A tryptophan, the only one in the bacterial flagellar assembly factor FliW, sits on a strand in the middle of a broad site made of strands, loops and a bit of helix. FliW is the target here, and the binder is a 91-residue helical miniprotein.

Target sequence: MKGDYRVKLFTSRFGEIDIEEDKLINFTQGLLGFPDVKRYIVLDHPNNPDIPLKWLQAIDDPDLAFVITDPLLFYPDYNPEIDEHDLKGLNITEAEDCGIISIVTIPHGEPEKMTANLQGPVLVNLRTREGKQIVLESDKYPLRYSLIKDIPVSKP

Starting binder: SRRARRIERIARQRNHDPFLRSDEDDMDDEEIRLFVYLALGMVQNNGGNPSVLRRARRLLKRLKKVLAKYNDPEFVKKNEKIFRRIEKILA

Structure prediction before any mutation:
Amino acid sequence: MKGDYRVKLFTSRFGEIDIEEDKLINFTQGLLGFPDVKRYIVLDHPNNPDIPLKWLQAIDDPDLAFVITDPLLFYPDYNPEIDEHDLKGLNITEAEDCGIISIVTIPHGEPEKMTANLQGPVLVNLRTREGKQIVLESDKYPLRYSLIKDIPVSKP
Amino acid sequence: SRRARRIERIARQRNHDPFLRSDEDDMDDEEIRLFVYLALGMVQNNGGNPSVLRRARRLLKRLKKVLAKYNDPEFVKKNEKIFRRIEKILA
Repeated sequence: MKGDYRVKLFTSRFGEIDIEEDKLINFTQGLLGFPDVKRYIVLDHPNNPDIPLKWLQAIDDPDLAFVITDPLLFYPDYNPEIDEHDLKGLNITEAEDCGIISIVTIPHGEPEKMTANLQGPVLVNLRTREGKQIVLESDKYPLRYSLIKDIPVSKP
Repeated sequence: SRRARRIERIARQRNHDPFLRSDEDDMDDEEIRLFVYLALGMVQNNGGNPSVLRRARRLLKRLKKVLAKYNDPEFVKKNEKIFRRIEKILA
């Protein structure tokens, strides 16, 4: 540790890794279904920075991580209406301070059927690193948004 | 709420947990397939965003290098077919 606050984290997927404490994300209410697990860190693929998947790894549970993505990579018009209560609860005052993450589900053996949860986005205040998973009140965005589409063979 | 409970149930379901390897030389069939499909998804849905397209091109280039060393001709042919689909969209 050389004053940049690197610590070791044990994970079941990646073994023991070095992390920076100032990159922790705190979910005061946890994620939906995991209310008691509150401290997470985003892990990138170590050798493939262009892969659009990352891991939201629990600090306090080596076995718990969520596959995540940036929904704008697959839905460029994604612009959920976030109510003021949730923004205030996260101390978000400007749009550029709000990070949005989607949890990805990958069915076993069928990666072409992977989906992102666009109805339950994970919000992060990029300045304070506070986070919350919210549930959108509208049906505009699907719970299981398919990340892979077939390409039309021809188009007039 | 009902939506919250649906999200909780999905979060707890057993899903494929892609074991992402740390080294290109250690990528297996399943990881290569996943990355090829992710590249396809980015270009199919992106609406022409240059930053996303550059990212997809870099990923495609890396995967071609991995496949050049791969010793399974049928698997290589299948993935090259998807590469051609990606390149057609990028044209």

Every structure and every effect on binding described here is computed, and none is measured. Each variant is made from the working design, the best so far, and compared with it.

## R3P and R58E

Q: Does the variant with R3P and R58E hold on to the target more tightly?

A: Seemingly not; its predicted grip loosens sharply. Binder Arg3 normally forms a salt bridge with target Asp139 and hydrogen-bonds to the nearby backbone, while binder Arg58 pairs with target Asp50. Proline can do neither job, and glutamate would repel aspartate. The variant has no reliable placement, and either edit could be responsible.

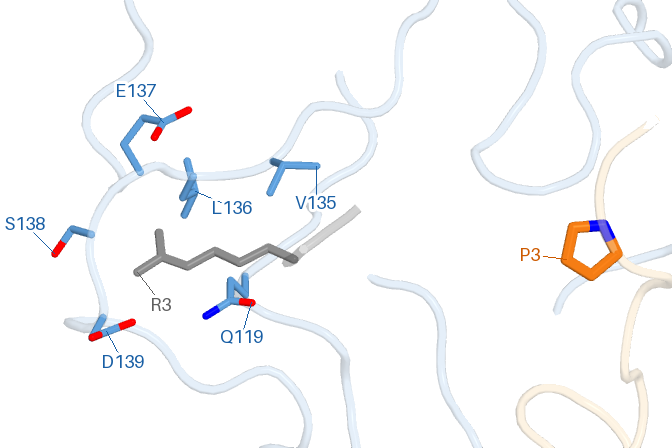
R3P laid onto the earlier pose near target Gln119, Val135 and Asp139, with the old side chain gray, the new one orange and target residues blue. In every panel, a dashed line is a polar contact in that particular model; the discussion ignores those that don't recur across predictions.

## L38Q

Q: Would the binder bind better or worse after L38Q?

A: Much worse, the prediction says. Binder Leu38, on the second helix, rests against target Pro52, Leu53 and Met114. With glutamine there, no convincing complex emerges, probably because a polar amide suits this greasy patch poorly.

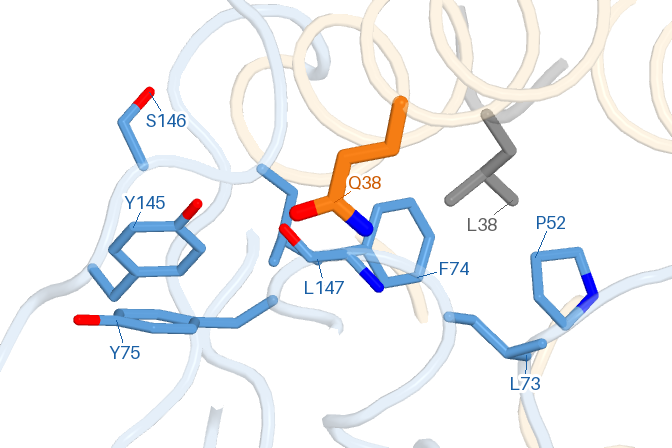
L38Q laid onto the earlier pose near target Pro52, Leu73 and Phe74.

## R12L and M42W

Q: Is the variant with R12L and M42W a stronger binder?

A: No, it is predicted to be far weaker. Binder Arg12 hydrogen-bonds to the backbone of target Gly33, and binder Met42 lies against target Pro52 and Phe74. Leucine cannot make that bond and tryptophan may be too bulky, but the variant's placement is uncertain and the two effects cannot be separated.

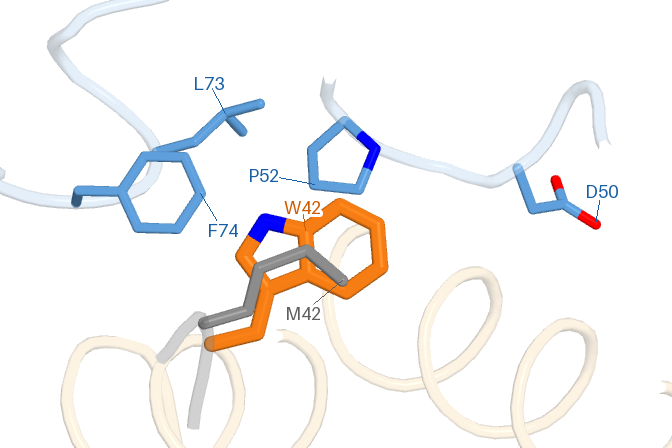
M42W with target Asp50, Pro52, Leu73 and Phe74.

## M27F

Q: Does the M27F variant bind the target less or more avidly than the working design?

A: About equally avidly, as modelled. Binder Met27 sits in a loop without steady target contact. Phenylalanine reaches target Asn48 and Ile51, but this brings no clear benefit, and the edit is set aside.

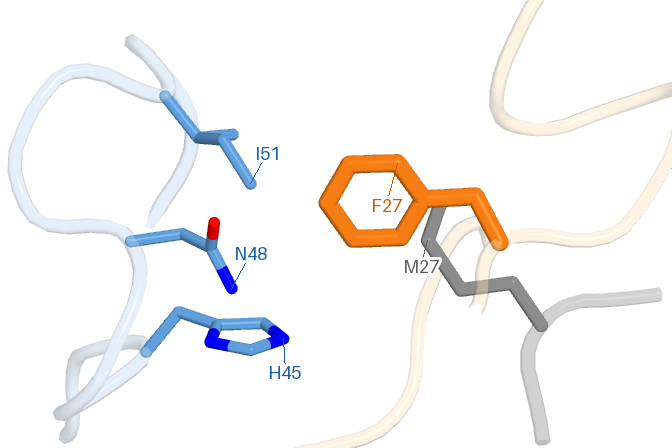
M27F with target His45, Asn48 and Ile51.

## L38N

Q: Is binding to the target enhanced by L38N?

A: No, predicted binding is greatly diminished. Asparagine is close to leucine in size, yet replacing the binder side chain that covers target Pro52, Leu53 and Met114 again leaves no trustworthy pose. Polarity looks like the problem.

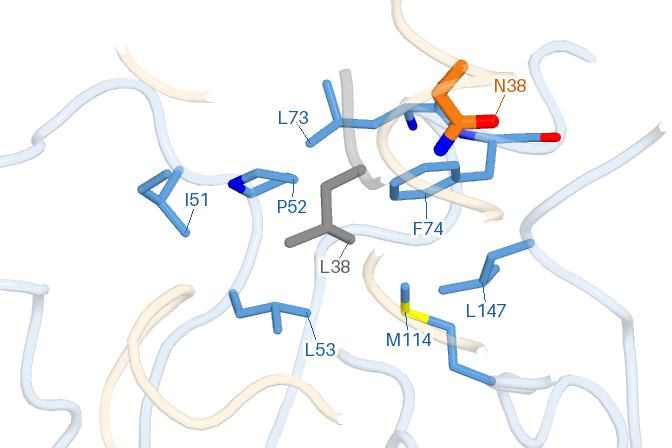
L38N laid onto the earlier pose near target Pro52, Leu53 and Met114.

## R6M

Q: Does R6M affect how the binder binds the target?

A: It seems to: predicted binding weakens. Binder Arg6, on the first helix, leans on target Leu143. Methionine keeps that contact and adds target Leu32, Gln119, Gly120 and Val135. The contacts do not explain the loss: touching more of the target is no guarantee of a better design.

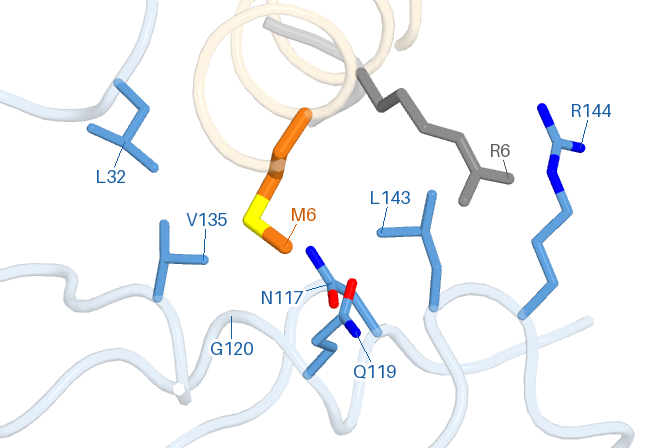
R6M with target Leu32, Gln119, Val135 and Leu143.

## L38R and N45D

Q: Does the variant with L38R and N45D grip the target more tightly?

A: Seemingly not; its computed hold is far looser. Arginine brings a charge to the hydrophobic patch under binder Leu38. Aspartate removes the amide with which binder Asn45 can donate a hydrogen bond to the backbone of target Leu147. No dependable pose results, which fits the other polar replacements of Leu38, though N45D may contribute.

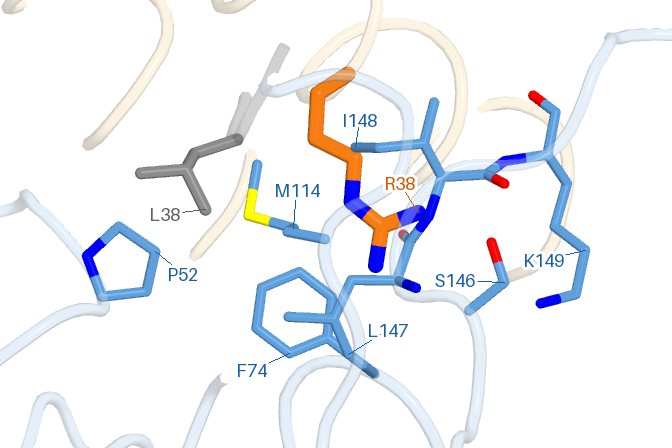
L38R laid onto the earlier pose near target Pro52, Phe74 and Met114.

## A11N

Q: Would the binder bind better or worse after A11N?

A: Better, by prediction. Binder Ala11, on the first helix, only grazes the target. Asparagine reaches in to lie against target Phe34 and Phe66, hydrogen-bonding to target Gln133 and the backbone of target Leu32. A polar group probably works here because it finds partners. This variant becomes the working design.

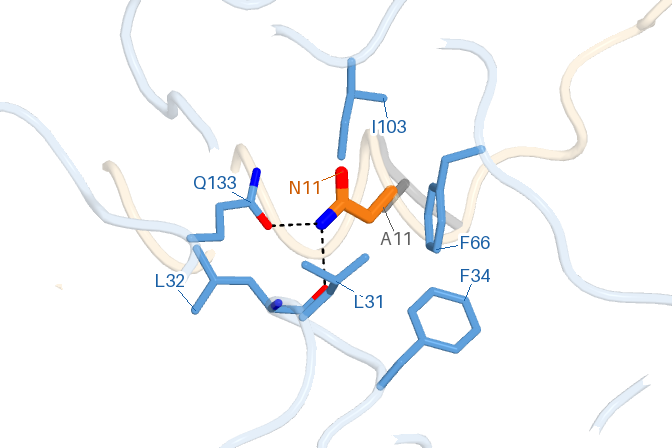
A11N with target Leu32, Phe34, Phe66 and Gln133.

## N11G and E30D

Q: Is the variant with N11G and E30D a stronger binder?

A: No, it is expected to be much weaker. Glycine gives up the hydrogen bonds of binder Asn11, and binder Asn15 and His16 lose their bonds to the backbone of target Ile106. Binder position 30 has no steady contact with either side chain. N11G is the likelier cause, especially as glycine tends to destabilize helices, but it is not tested alone.

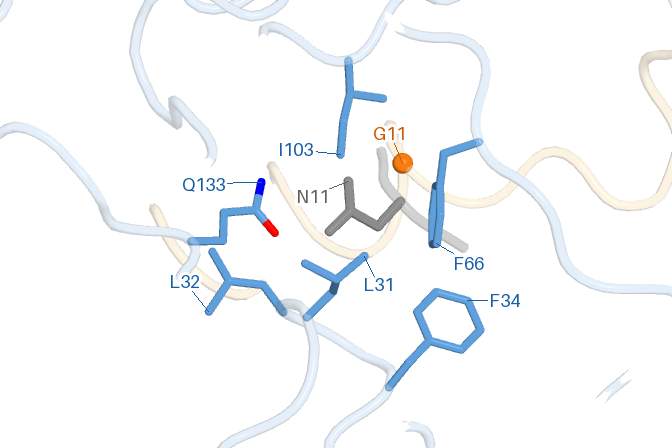
N11G with target Leu32, Phe34, Phe66 and Gln133.

## M27F and L34A

Q: Does the variant with M27F and L34A bind less or more avidly than the working design?

A: More avidly, in the model. Binder Leu34 touches target Ile106, Pro111 and Met114. Alanine keeps only Pro111, which binder Tyr37 now also meets, while binder Phe27 just brushes target His45. These contacts offer no obvious explanation. M27F made little difference earlier, which hints at L34A, but the background has changed and credit stays with the pair. Both edits join the working design.

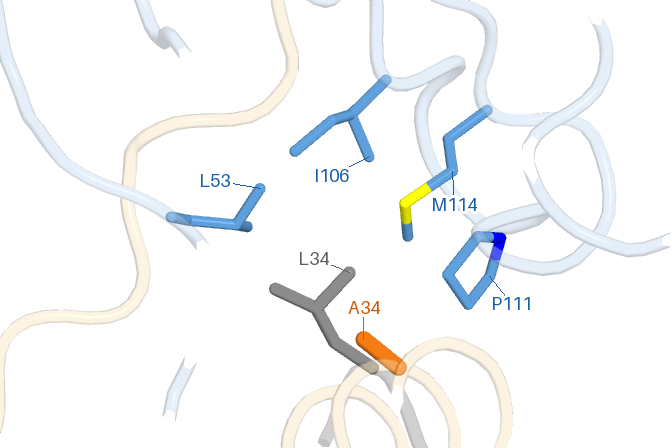
L34A with target Leu53, Ile106, Pro111 and Met114.

## F35Y

Q: Is binding to the target enhanced by F35Y?

A: Yes, predicted binding is enhanced. Binder Phe35 rests on target Ile51. Tyrosine preserves that contact and adds a hydrogen bond to target His45. The new hydroxyl is a plausible cause, although contacts also shift elsewhere. The working design takes on this edit.

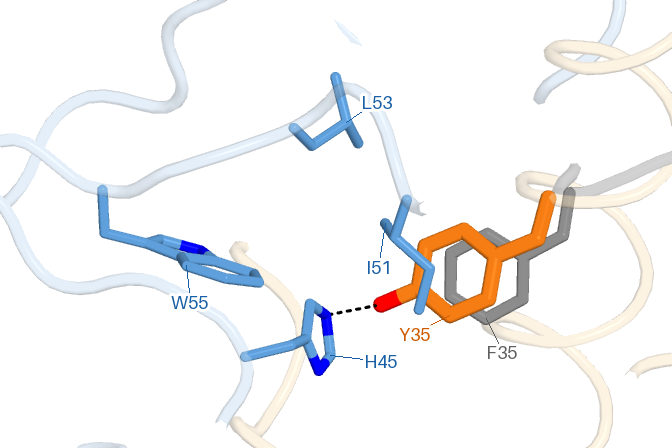
F35Y with target His45, Ile51, Leu53 and Trp55.

## R3K and R55L

Q: Do R3K and R55L together affect how the binder binds the target?

A: They seem to: modelled binding weakens. Lysine at binder position 3 keeps the salt bridge to target Asp139. Leucine at binder position 55, on the third helix, still touches target Asp50 but loses arginine's hydrogen bonds to the backbone of target Asp50 and Ile51. That makes R55L the stronger suspect, and neither edit is kept.

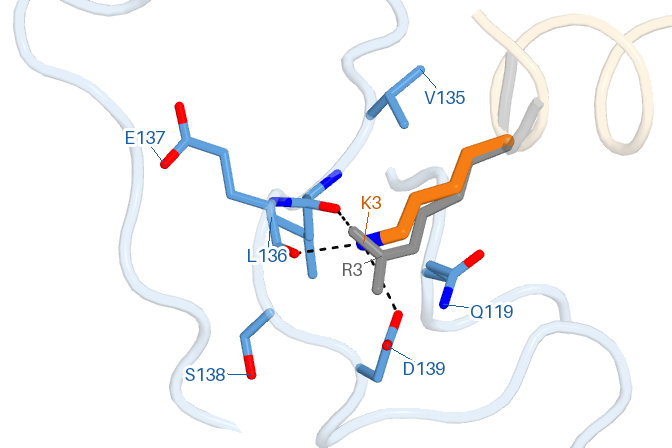
R3K with target Gln119, Val135, Glu137 and Asp139.

## M42L

Q: Does the M42L variant hold on to the target more tightly?

A: Seemingly not; its predicted grip stays similar. Like binder Met42, leucine covers target Pro52 and Phe74, and it also reaches target Leu73. One medium-sized hydrophobic side chain apparently stands in for another. The working design keeps methionine.

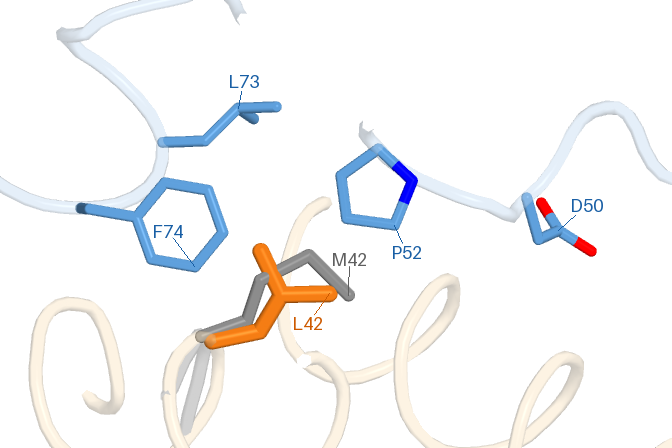
M42L with target Pro52, Leu73 and Phe74.

## N45R

Q: Would the binder bind better or worse after N45R?

A: Neither; the prediction is about the same. Like binder Asn45, arginine touches target Phe74 and hydrogen-bonds to target Tyr145. It trades a backbone bond to target Leu147 for one to target Ser146, apparently an even exchange. Asparagine stays.

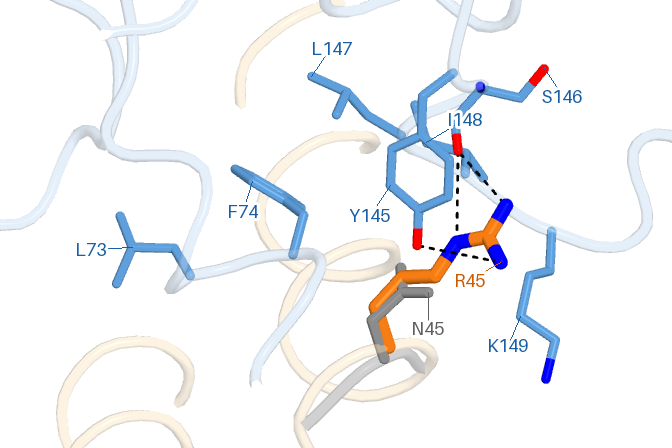
N45R with target Phe74, Tyr145, Ser146 and Leu147.

## M42V

Q: Is the M42V variant a stronger binder?

A: No, it is computed to be weaker. Valine at binder position 42 meets target Pro52, Leu73 and Phe74, just as leucine does, so those contacts cannot explain the difference. Being shorter and branched near the backbone, it may fill the space less well and suit the helix less.

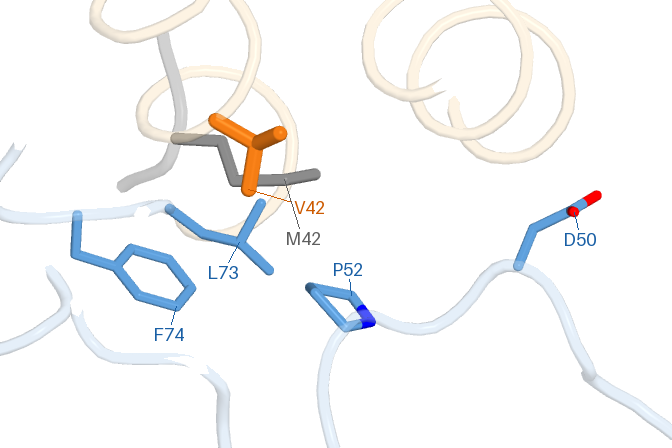
M42V with target Pro52, Leu73 and Phe74.

## R3K

Q: Does the R3K variant bind less or more avidly than the working design?

A: About equally avidly, according to the prediction. Like binder Arg3, lysine pairs with target Asp139 and bonds to the backbone of target Glu137, so either positive side chain seems to serve. This points to R55L as the cause of the earlier pair's decline. Arginine stays.

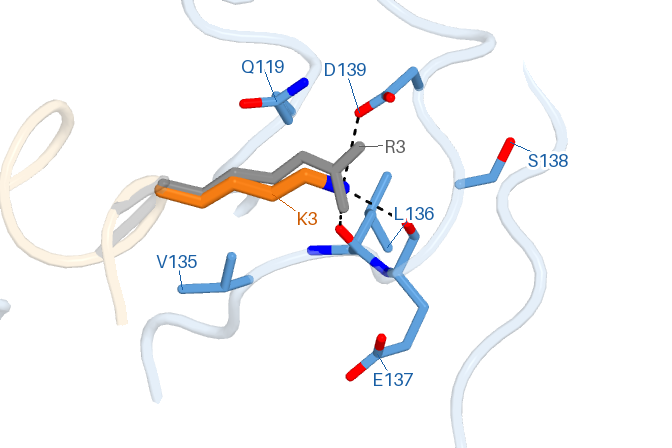
R3K with target Gln119, Val135, Glu137 and Asp139.

## What FliW wants from a binder

The best design carries A11N, M27F, L34A and F35Y. It is predicted to bind far better than the start, with a confidently modelled interface.

Final binder: SRRARRIERINRQRNHDPFLRSDEDDFDDEEIRAYVYLALGMVQNNGGNPSVLRRARRLLKRLKKVLAKYNDPEFVKKNEKIFRRIEKILA

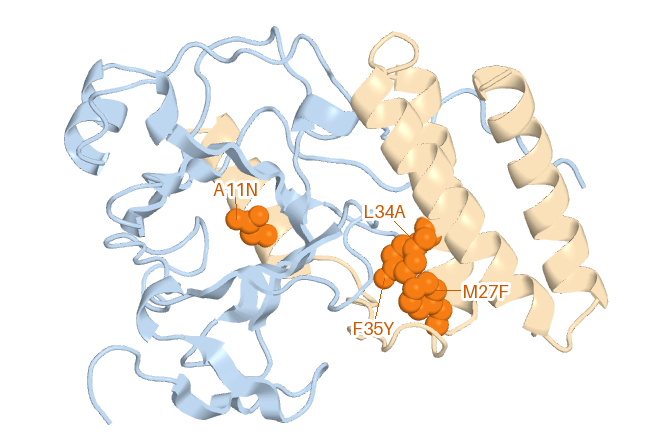
The final complex, with the target pale blue, the binder pale orange and side chains that differ from the start as orange spheres.

The predictions favor a hydrophobic center on the binder's second helix: leucine at 38 against target Pro52, Leu53, Phe74 and Met114, and methionine or leucine at 42. Around it, they favor polar groups with specific partners. These are binder Asn11 for target Gln133 and the Leu32 backbone, binder Tyr35 for target His45, and binder Arg55 for the backbone of target Asp50 and Ile51.

Binder position 3 accepts arginine or lysine opposite target Asp139, and position 45 accepts asparagine or arginine. Binder Ala34 is favored together with Phe27.

The predictions argue against polar side chains at binder position 38, valine at 42, methionine at 6 and, by inference, leucine at 55. Glycine at 11, proline at 3, tryptophan at 42 and glutamate at 58 also deserve caution, though each appears only alongside another edit.